Substitutions in an antibody Fv directed at a cupin domain

The target is a cupin type-2 domain-containing protein from the Terrabacteria group: MRRRQEGSIMAQQTPVTQAGVFTNLASELPVVPKSTTSRVVLDNDLIRVVEFTFDAGELLTEHASPRAVVVQLLEGTMSFTVDGAESTLHVGDVVYLAPGTPHALVATTACRMSLVMVEAGAHLAGEN

Starting Fv, with heavy (HC) and light (LC) chains each numbered sequentially: VH: QVQLQESGPGLVKPSQTLSLTCSFSGFSISSKHLGAGWIRQPSGKGLEWLAYINSNDKKNYNPSLKSRLTISKDTSKNQVSLKITSVTAADTAVYFCAREYIARSDYWGQGTLVTVSS VL: DIQMTQSTSSLSASVGDRVTITCRASQRVETFLAWYQQKPGKAVKLLIYYADQLASGVPSRFSGSGSGTDYTLTISSLQQEDFATYFCQQSQSIPWTFGQGTKLEIK

A model of the two together, with the target as the first chain:
Amino acid sequence: MRRRQEGSIMAQQTPVTQAGVFTNLASELPVVPKSTTSRVVLDNDLIRVVEFTFDAGELLTEHASPRAVVVQLLEGTMSFTVDGAESTLHVGDVVYLAPGTPHALVATTACRMSLVMVEAGAHLAGEN
Amino acid sequence: QVQLQESGPGLVKPSQTLSLTCSFSGFSISSKHLGAGWIRQPSGKGLEWLAYINSNDKKNYNPSLKSRLTISKDTSKNQVSLKITSVTAADTAVYFCAREYIARSDYWGQGTLVTVSS
Amino acid sequence: DIQMTQSTSSLSASVGDRVTITCRASQRVETFLAWYQQKPGKAVKLLIYYADQLASGVPSRFSGSGSGTDYTLTISSLQQEDFATYFCQQSQSIPWTFGQGTKLEIK
């Protein structure tokens, strides 16, 4: 009865070749007052999936990732800055960040967001 | 060559305002994605982050100290300044400035000692 | 606030040794982790950013690893100039916080 990976905190060791199903994520990572929290849902050599929660007013200062990143806002309203250009995100909105793209964010309300980080490989590194 | 140099008063009396200046050379503090911040280290203790100002003049402060801190930038002089009001002996420390580049404090000054003496 | 803990306050080793310094965050910091080197009277030097990226001009004997809450700095073959205090730092959440430091003493 342990074949399900549903809700598993050990999901970050899933091999690239092994499919998985990850459920109940919102209930397992609630918004915490005055805090930013996160959970790694899936982590392998190709893809890393992280879920974040933010209380209203929480932020991440400007930073970049060597991976390509897809951000999707799942709850709340967020100010998101991409390469200096600010946008307001609402639920369901998506941000794509090419590798190395500087970005920052401020949670306007309590927020939940999902990040899918994809290993970009040599193709994108060679396009410099 | 990127260089940062702190300038401060050395000695400050309790209840006064501590003013620090960081001068930059080898780059412009107005450059895109560059910011600057202040970190302090009391004698024999760890590092404490104080404040940061980014290329768009957005300011972030350590919440435990934010009522006493003011960070500012003077792009014409290529400088960033920090003020700390109502100082006490707990504010005695070596004060560092650092350049921030996309979550990297990649260059630091050598630090300047400030002693708050009662 | 995210607390950063370096459980070892000092460490003694010989030139040529492999040295590992550990850092634990009170909650996940998702690779917003850096390592710094501090020597008396000198500017603090960035060694590692984003947990495992080597900073420009840093010798390849330095490496970083870890994820989530547990991070390490490794010096693969200790050199005389590596005598220093080493700090980890998280930059995920304000306030940015540092570990207490690990002083590396050369025997």

All structures and outcomes here are computed predictions rather than measurements, and real binding may differ.

Round 1. HC A103->N/LC F32->T changes two residues that lie against target H63; the alanine also forms a main-chain hydrogen bond with target E62. Relative to the starting design, the predicted effect is strongly negative. The complex is not reliably modelled, and the roles of the two substitutions cannot be separated here.

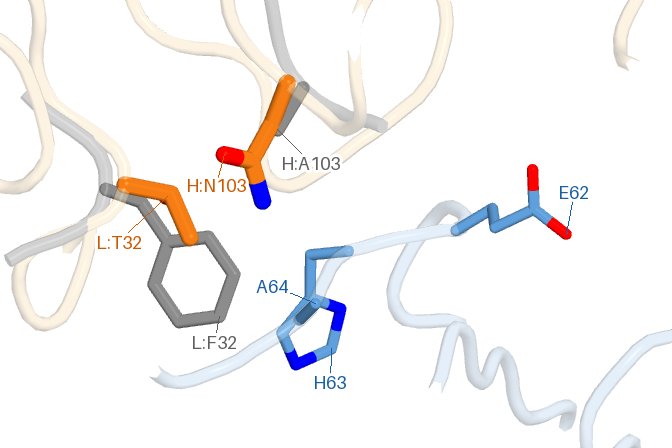
HC A103->N/LC F32->T, with old side chains gray, new ones orange and target E62, H63 and A64 blue. Each close-up shows one of several predicted models, with close polar atoms joined by dashes; a bond that most other predictions lack is treated as absent in the text.

Round 2. LC Y50->F removes the hydroxyl from a tyrosine that touches target A64 and hydrogen-bonds to its backbone. This is predicted to diminish binding sharply. No dependable binding mode emerges although the ring remains, suggesting that the hydroxyl helps position the starting design.

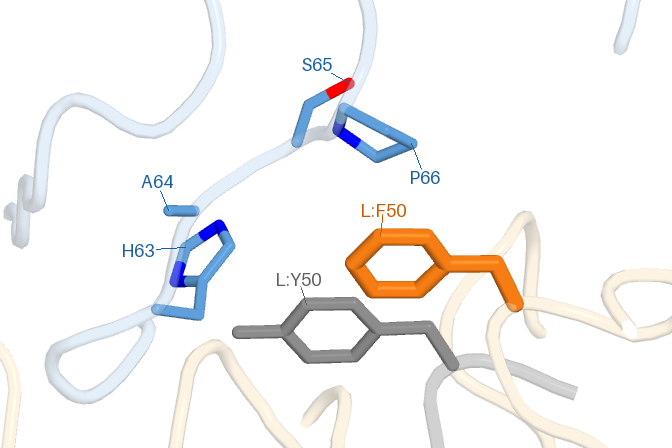
LC Y50->F beside target H63, A64, S65 and P66.

Round 3. LC Y50->I puts a branched aliphatic side chain at the same contact with target A64. The variant greatly underperforms the starting design in silico. Its placement is uncertain; like phenylalanine, isoleucine cannot supply the side-chain hydrogen bond, a plausible shared cause.

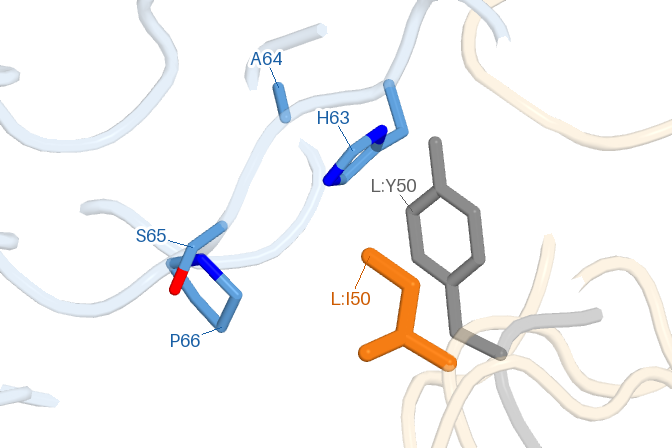
LC Y50->I beside target H63, A64, S65 and P66.

Round 4. HC I102->L alters a side chain resting against target H63, A64 and P102. The substitution is predicted to be beneficial and is carried forward. Leucine contacts target E62, H63 and P102, while packing is lost between HC A103 and target H63 and between LC Y50 and target A64. Moving the branch point away from the backbone may improve the fit without changing size or hydrophobicity.

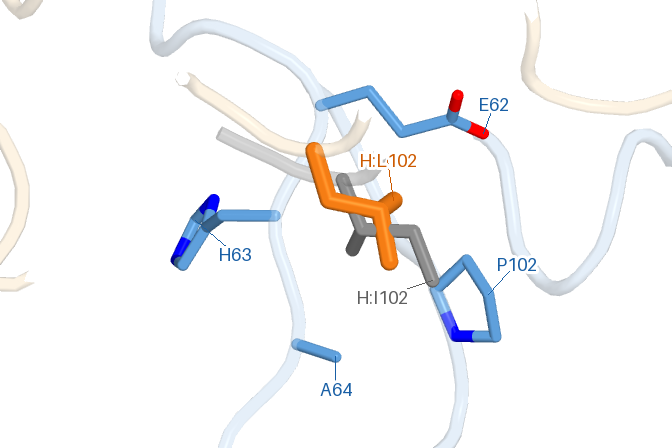
HC I102->L among target E62, H63, A64 and P102.

Round 5. HC H33->K/HC A103->H replaces a histidine that hydrogen-bonds to target E62 and D83 and touches P102, along with the alanine bonded to the target E62 backbone. The pair is predicted to be highly deleterious relative to the best design so far. With no trustworthy complex to inspect, lost histidine bonds and crowding at HC 103 both remain possible causes.

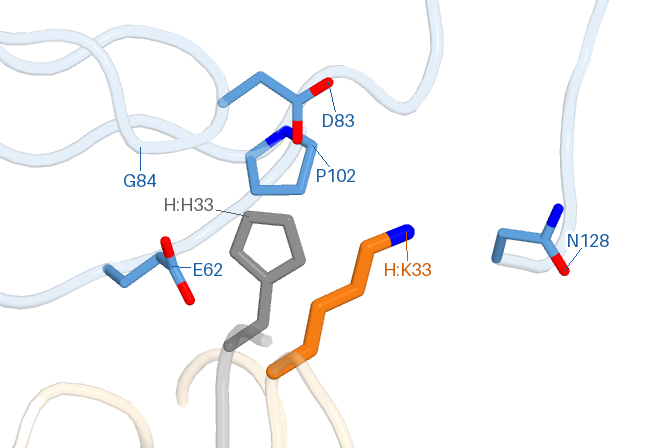
HC H33->K near target E62, D83 and P102.

Round 6. In LC R28->K/LC S91->G, the original arginine touches and hydrogen-bonds to target S38, close to the like-charged target R48, and the serine backbone bonds to target T61. Predicted binding falls steeply. The Fv cannot be placed with confidence. Glycine may loosen its loop, or lysine may fail to reproduce the arginine contacts, but neither is tested alone.

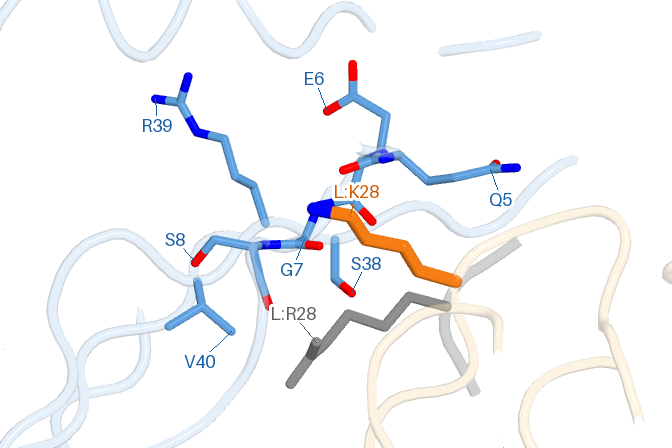
LC R28->K, overlaid on the earlier design's pose, near target S38, R39 and V40.

Round 7. HC H33->S/HC A103->S introduces serine in place of both the histidine bridging target E62 and D83 and the alanine paired with the target E62 backbone. The predicted effect is negative. HC S33 only grazes target E62 and P102. HC S103 keeps the main-chain bond and adds hydrogen bonds to target T61 and the E62 backbone, while LC W96 loses its bond to target T61. The new bonds apparently do not offset those lost.

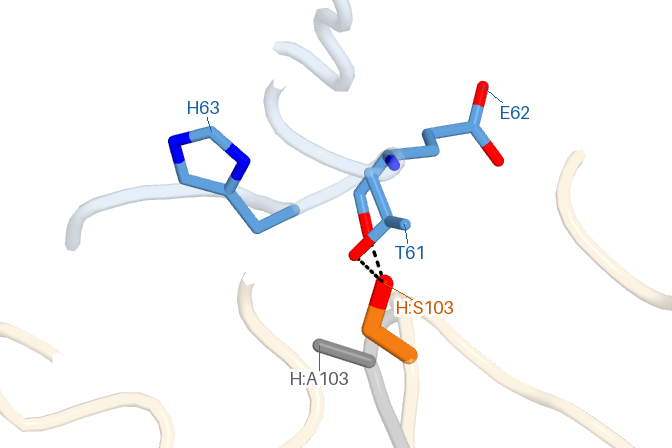
HC A103->S with target T61, E62 and H63.

Round 8. LC Q92->K adds a positive charge where glutamine leans on target L60. In silico, it underperforms the best design so far. Lysine contacts target T36 and L60 and makes a main-chain bond with T61. However, LC Q27 loses its bond to the target T36 backbone and LC R28 its packing against target S38, so disturbance of the neighbouring loop may outweigh the gains.

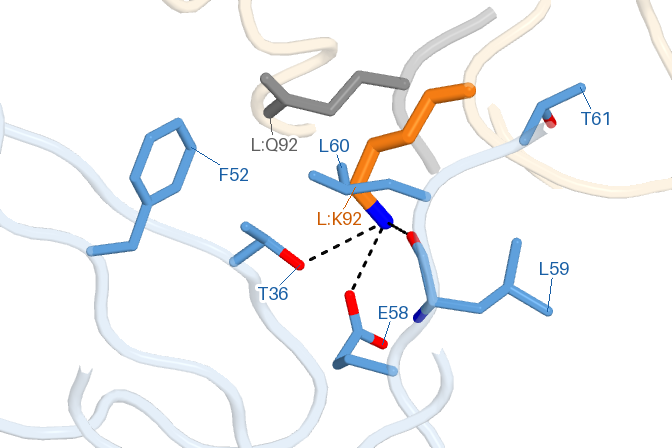
LC Q92->K near target T36, F52, L60 and T61.

Round 9. HC A103->S is made alone, at the main-chain contact with target E62. It is predicted to diminish binding. Serine adds a second bond to that backbone, but LC S91 and LC W96 lose their hydrogen bonds to target T61, and LC R28 no longer rests on target S38. Even one added hydroxyl seems to unsettle this region, consistent with the decline in every variant that enlarges this alanine.

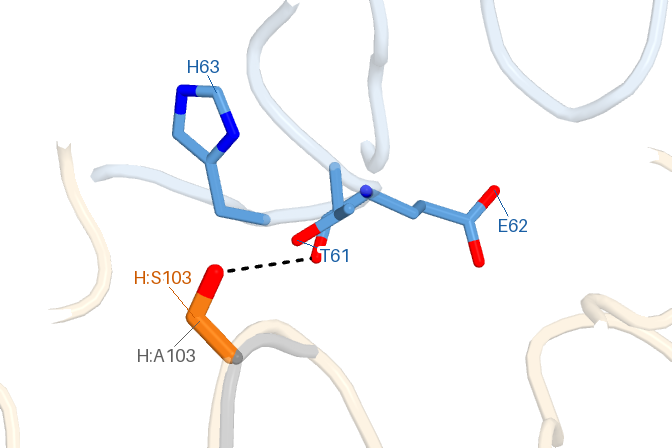
HC A103->S beside target T61, E62 and H63.

Round 10. LC F32->T, also made alone, removes a ring that contacts target L60, T61 and H63. The substitution is predicted to be neutral and is not retained. Threonine still touches target H63, and added packing of HC A103 on target T61 and LC E30 on target V50 may compensate for the ring. This points toward HC A103->N as the main liability in round 1, although the backgrounds differ at HC 102.

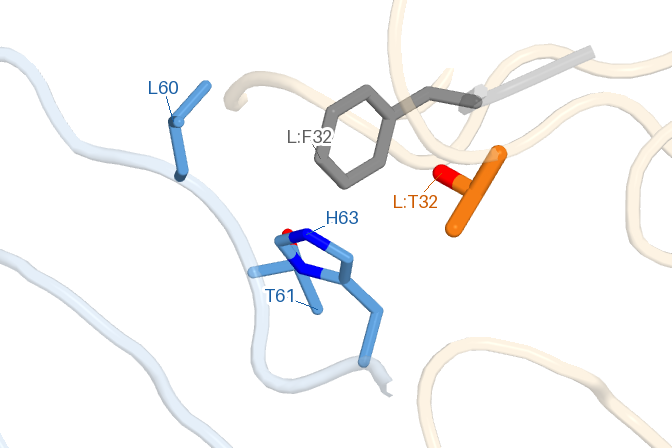
LC F32->T with target L60, T61 and H63.

Round 11. HC N60->Y enlarges a residue that only just reaches target L59. It is predicted to boost binding and joins HC I102->L in the best design so far. Tyrosine settles against target L59, probably because its ring covers a nonpolar surface that the short, polar asparagine leaves exposed.

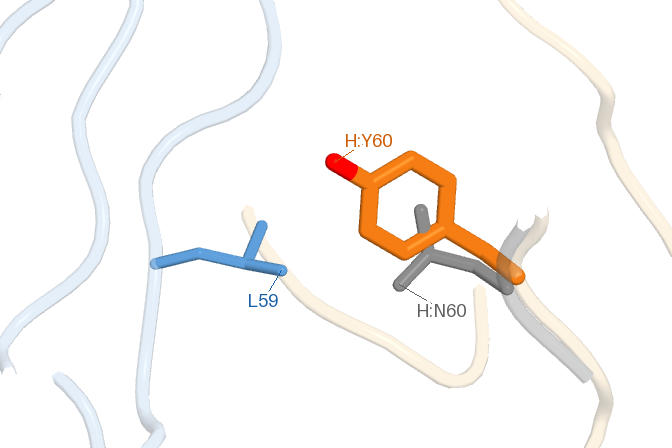
HC N60->Y next to target L59.

Round 12. LC R28->L/LC Q92->Y replaces an arginine now skimming target S38, R39 and V40, and a glutamine that touches target L60 and bonds through its backbone to T61. The combination is predicted to be deleterious. Leucine makes little contact, while tyrosine lies against target T36 and F52 and hydrogen-bonds to S38. The Fv shifts, and both LC 91 and LC 92 lose their backbone bonds to target T61, which may account for the decline.

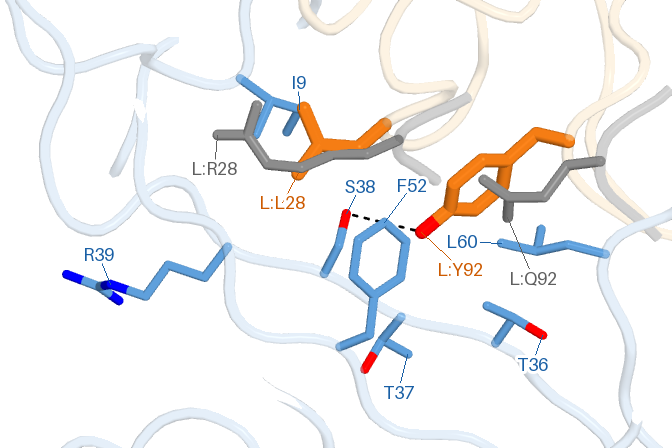
LC R28->L/LC Q92->Y near target T36, S38, R39, F52 and L60.

Round 13. HC S31->T/LC T31->D changes a serine with no consistent target contact and a threonine touching target H63. The predicted effect is positive, and both substitutions are kept. HC T31 still has no stable partner, whereas LC D31 forms a salt bridge with target R48. As the Fv repositions, LC E30 gives up its own bridge to that arginine and engages target S38, and HC Y60 reaches target T61. The new charge pairing is the likelier source of the gain, though it is not isolated.

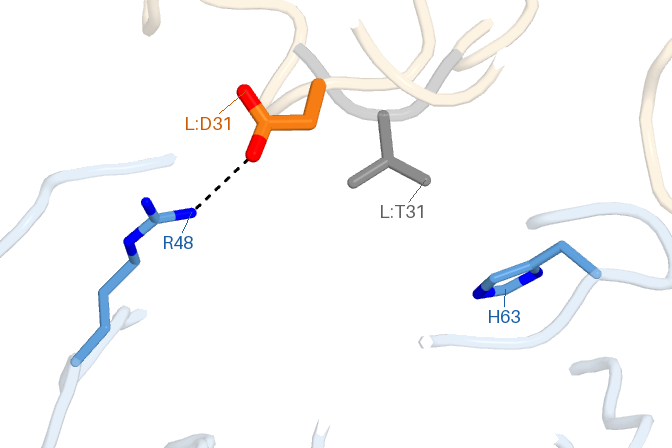
LC T31->D with target R48 and H63.

Round 14. LC E30->L replaces a glutamate that hydrogen-bonds to target S38 and lies across S38, V50 and F52. The variant underperforms in silico. Leucine retains the contacts with target V50 and F52 but not S38, and the Fv moves, drawing LC Y50 from target S65 and P66 toward A64. The site appears to favor a polar tip as well as a nonpolar stem.

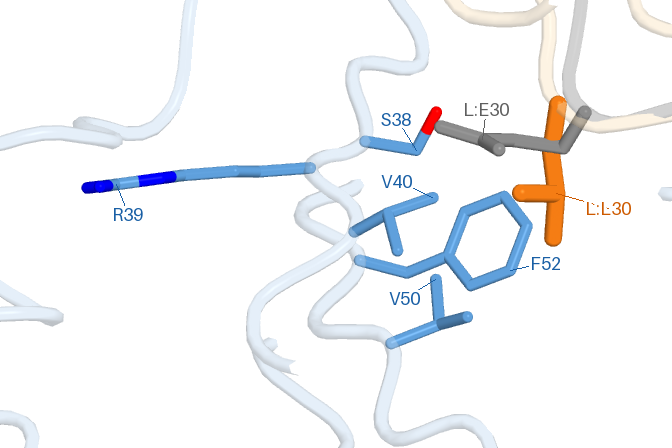
LC E30->L near target S38, V50 and F52.

Round 15. HC H33->R changes the histidine that hydrogen-bonds to target E62 and D83 and sits against P102. The predicted effect on binding is negative. Arginine forms a salt bridge with target D83 and still touches P102, but loses E62. In the shifted complex, HC K32 also loses its packing and backbone bond to target D83. A compact ring engaging both acids seems to suit this site better than a long cation.

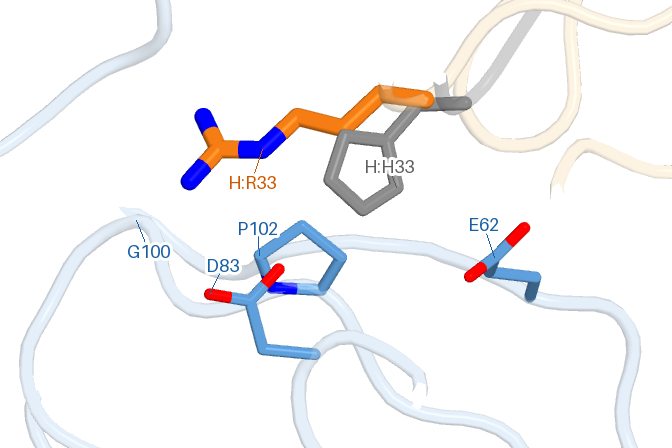
HC H33->R among target E62, D83 and P102.

Round 16. HC L102->W/LC R28->Y places aromatic rings where leucine contacts target E62, H63 and P102 and arginine contacts target V40. The pair is predicted to diminish binding markedly. No reliable complex is obtained, so contacts cannot explain the result; tryptophan may be too bulky, but the tyrosine could also contribute.

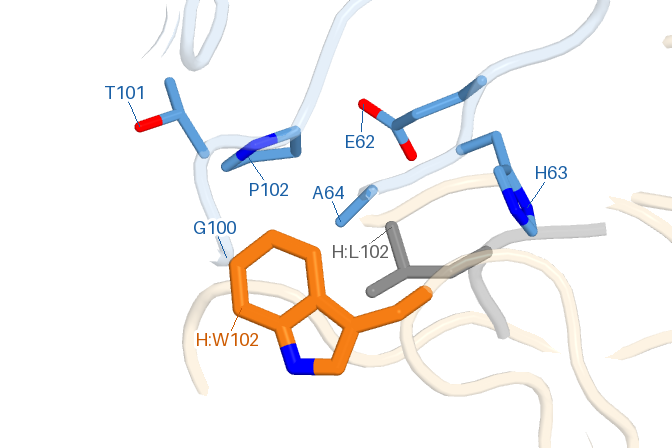
HC L102->W near target E62, H63, A64 and P102.

The best design overall, from round 13, carries HC S31->T/HC N60->Y/HC I102->L/LC T31->D and greatly outperforms the starting design in silico, with a confidently modelled interface.

Final Fv: VH: QVQLQESGPGLVKPSQTLSLTCSFSGFSISTKHLGAGWIRQPSGKGLEWLAYINSNDKKYYNPSLKSRLTISKDTSKNQVSLKITSVTAADTAVYFCAREYLARSDYWGQGTLVTVSS VL: DIQMTQSTSSLSASVGDRVTITCRASQRVEDFLAWYQQKPGKAVKLLIYYADQLASGVPSRFSGSGSGTDYTLTISSLQQEDFATYFCQQSQSIPWTFGQGTKLEIK

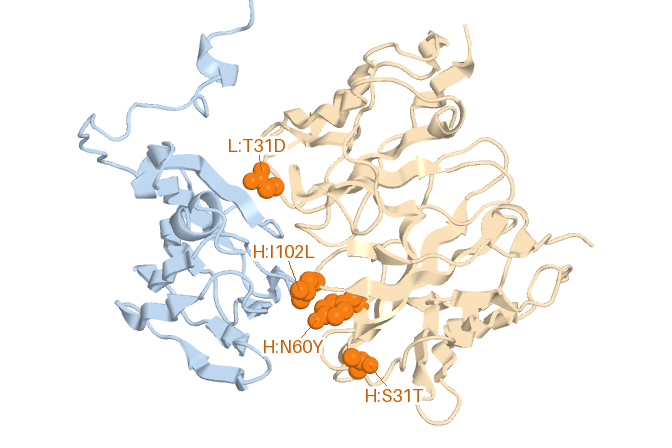
The final complex, with the target pale blue, the Fv pale orange and side chains that differ from the start as orange spheres.

The predictions favor a binder that follows target residues L59 to P66 closely, with polar anchors on either side. On the heavy chain, this means an aromatic HC Y60 over target L59 and T61, a medium-sized aliphatic HC L102 against target E62, H63 and P102, and a small HC A103 for main-chain pairing with target E62. HC H33 bridges target E62 and D83, supported by the salt bridge from HC K32 to target D83.

On the light chain, the predictions favor an acid facing target R48, supplied by LC D31, and a glutamate at LC 30 that combines packing with a hydrogen bond to target S38. Tyrosine is preferred at LC 50, although it is varied only in the starting design and ends up against target S65 and P66 without its bond to A64. LC 32 tolerates a smaller residue. The predictions disfavor enlarging HC A103, replacing HC H33, and gaining local contacts at the cost of neighbouring hydrogen bonds, as with the larger side chains at LC 92.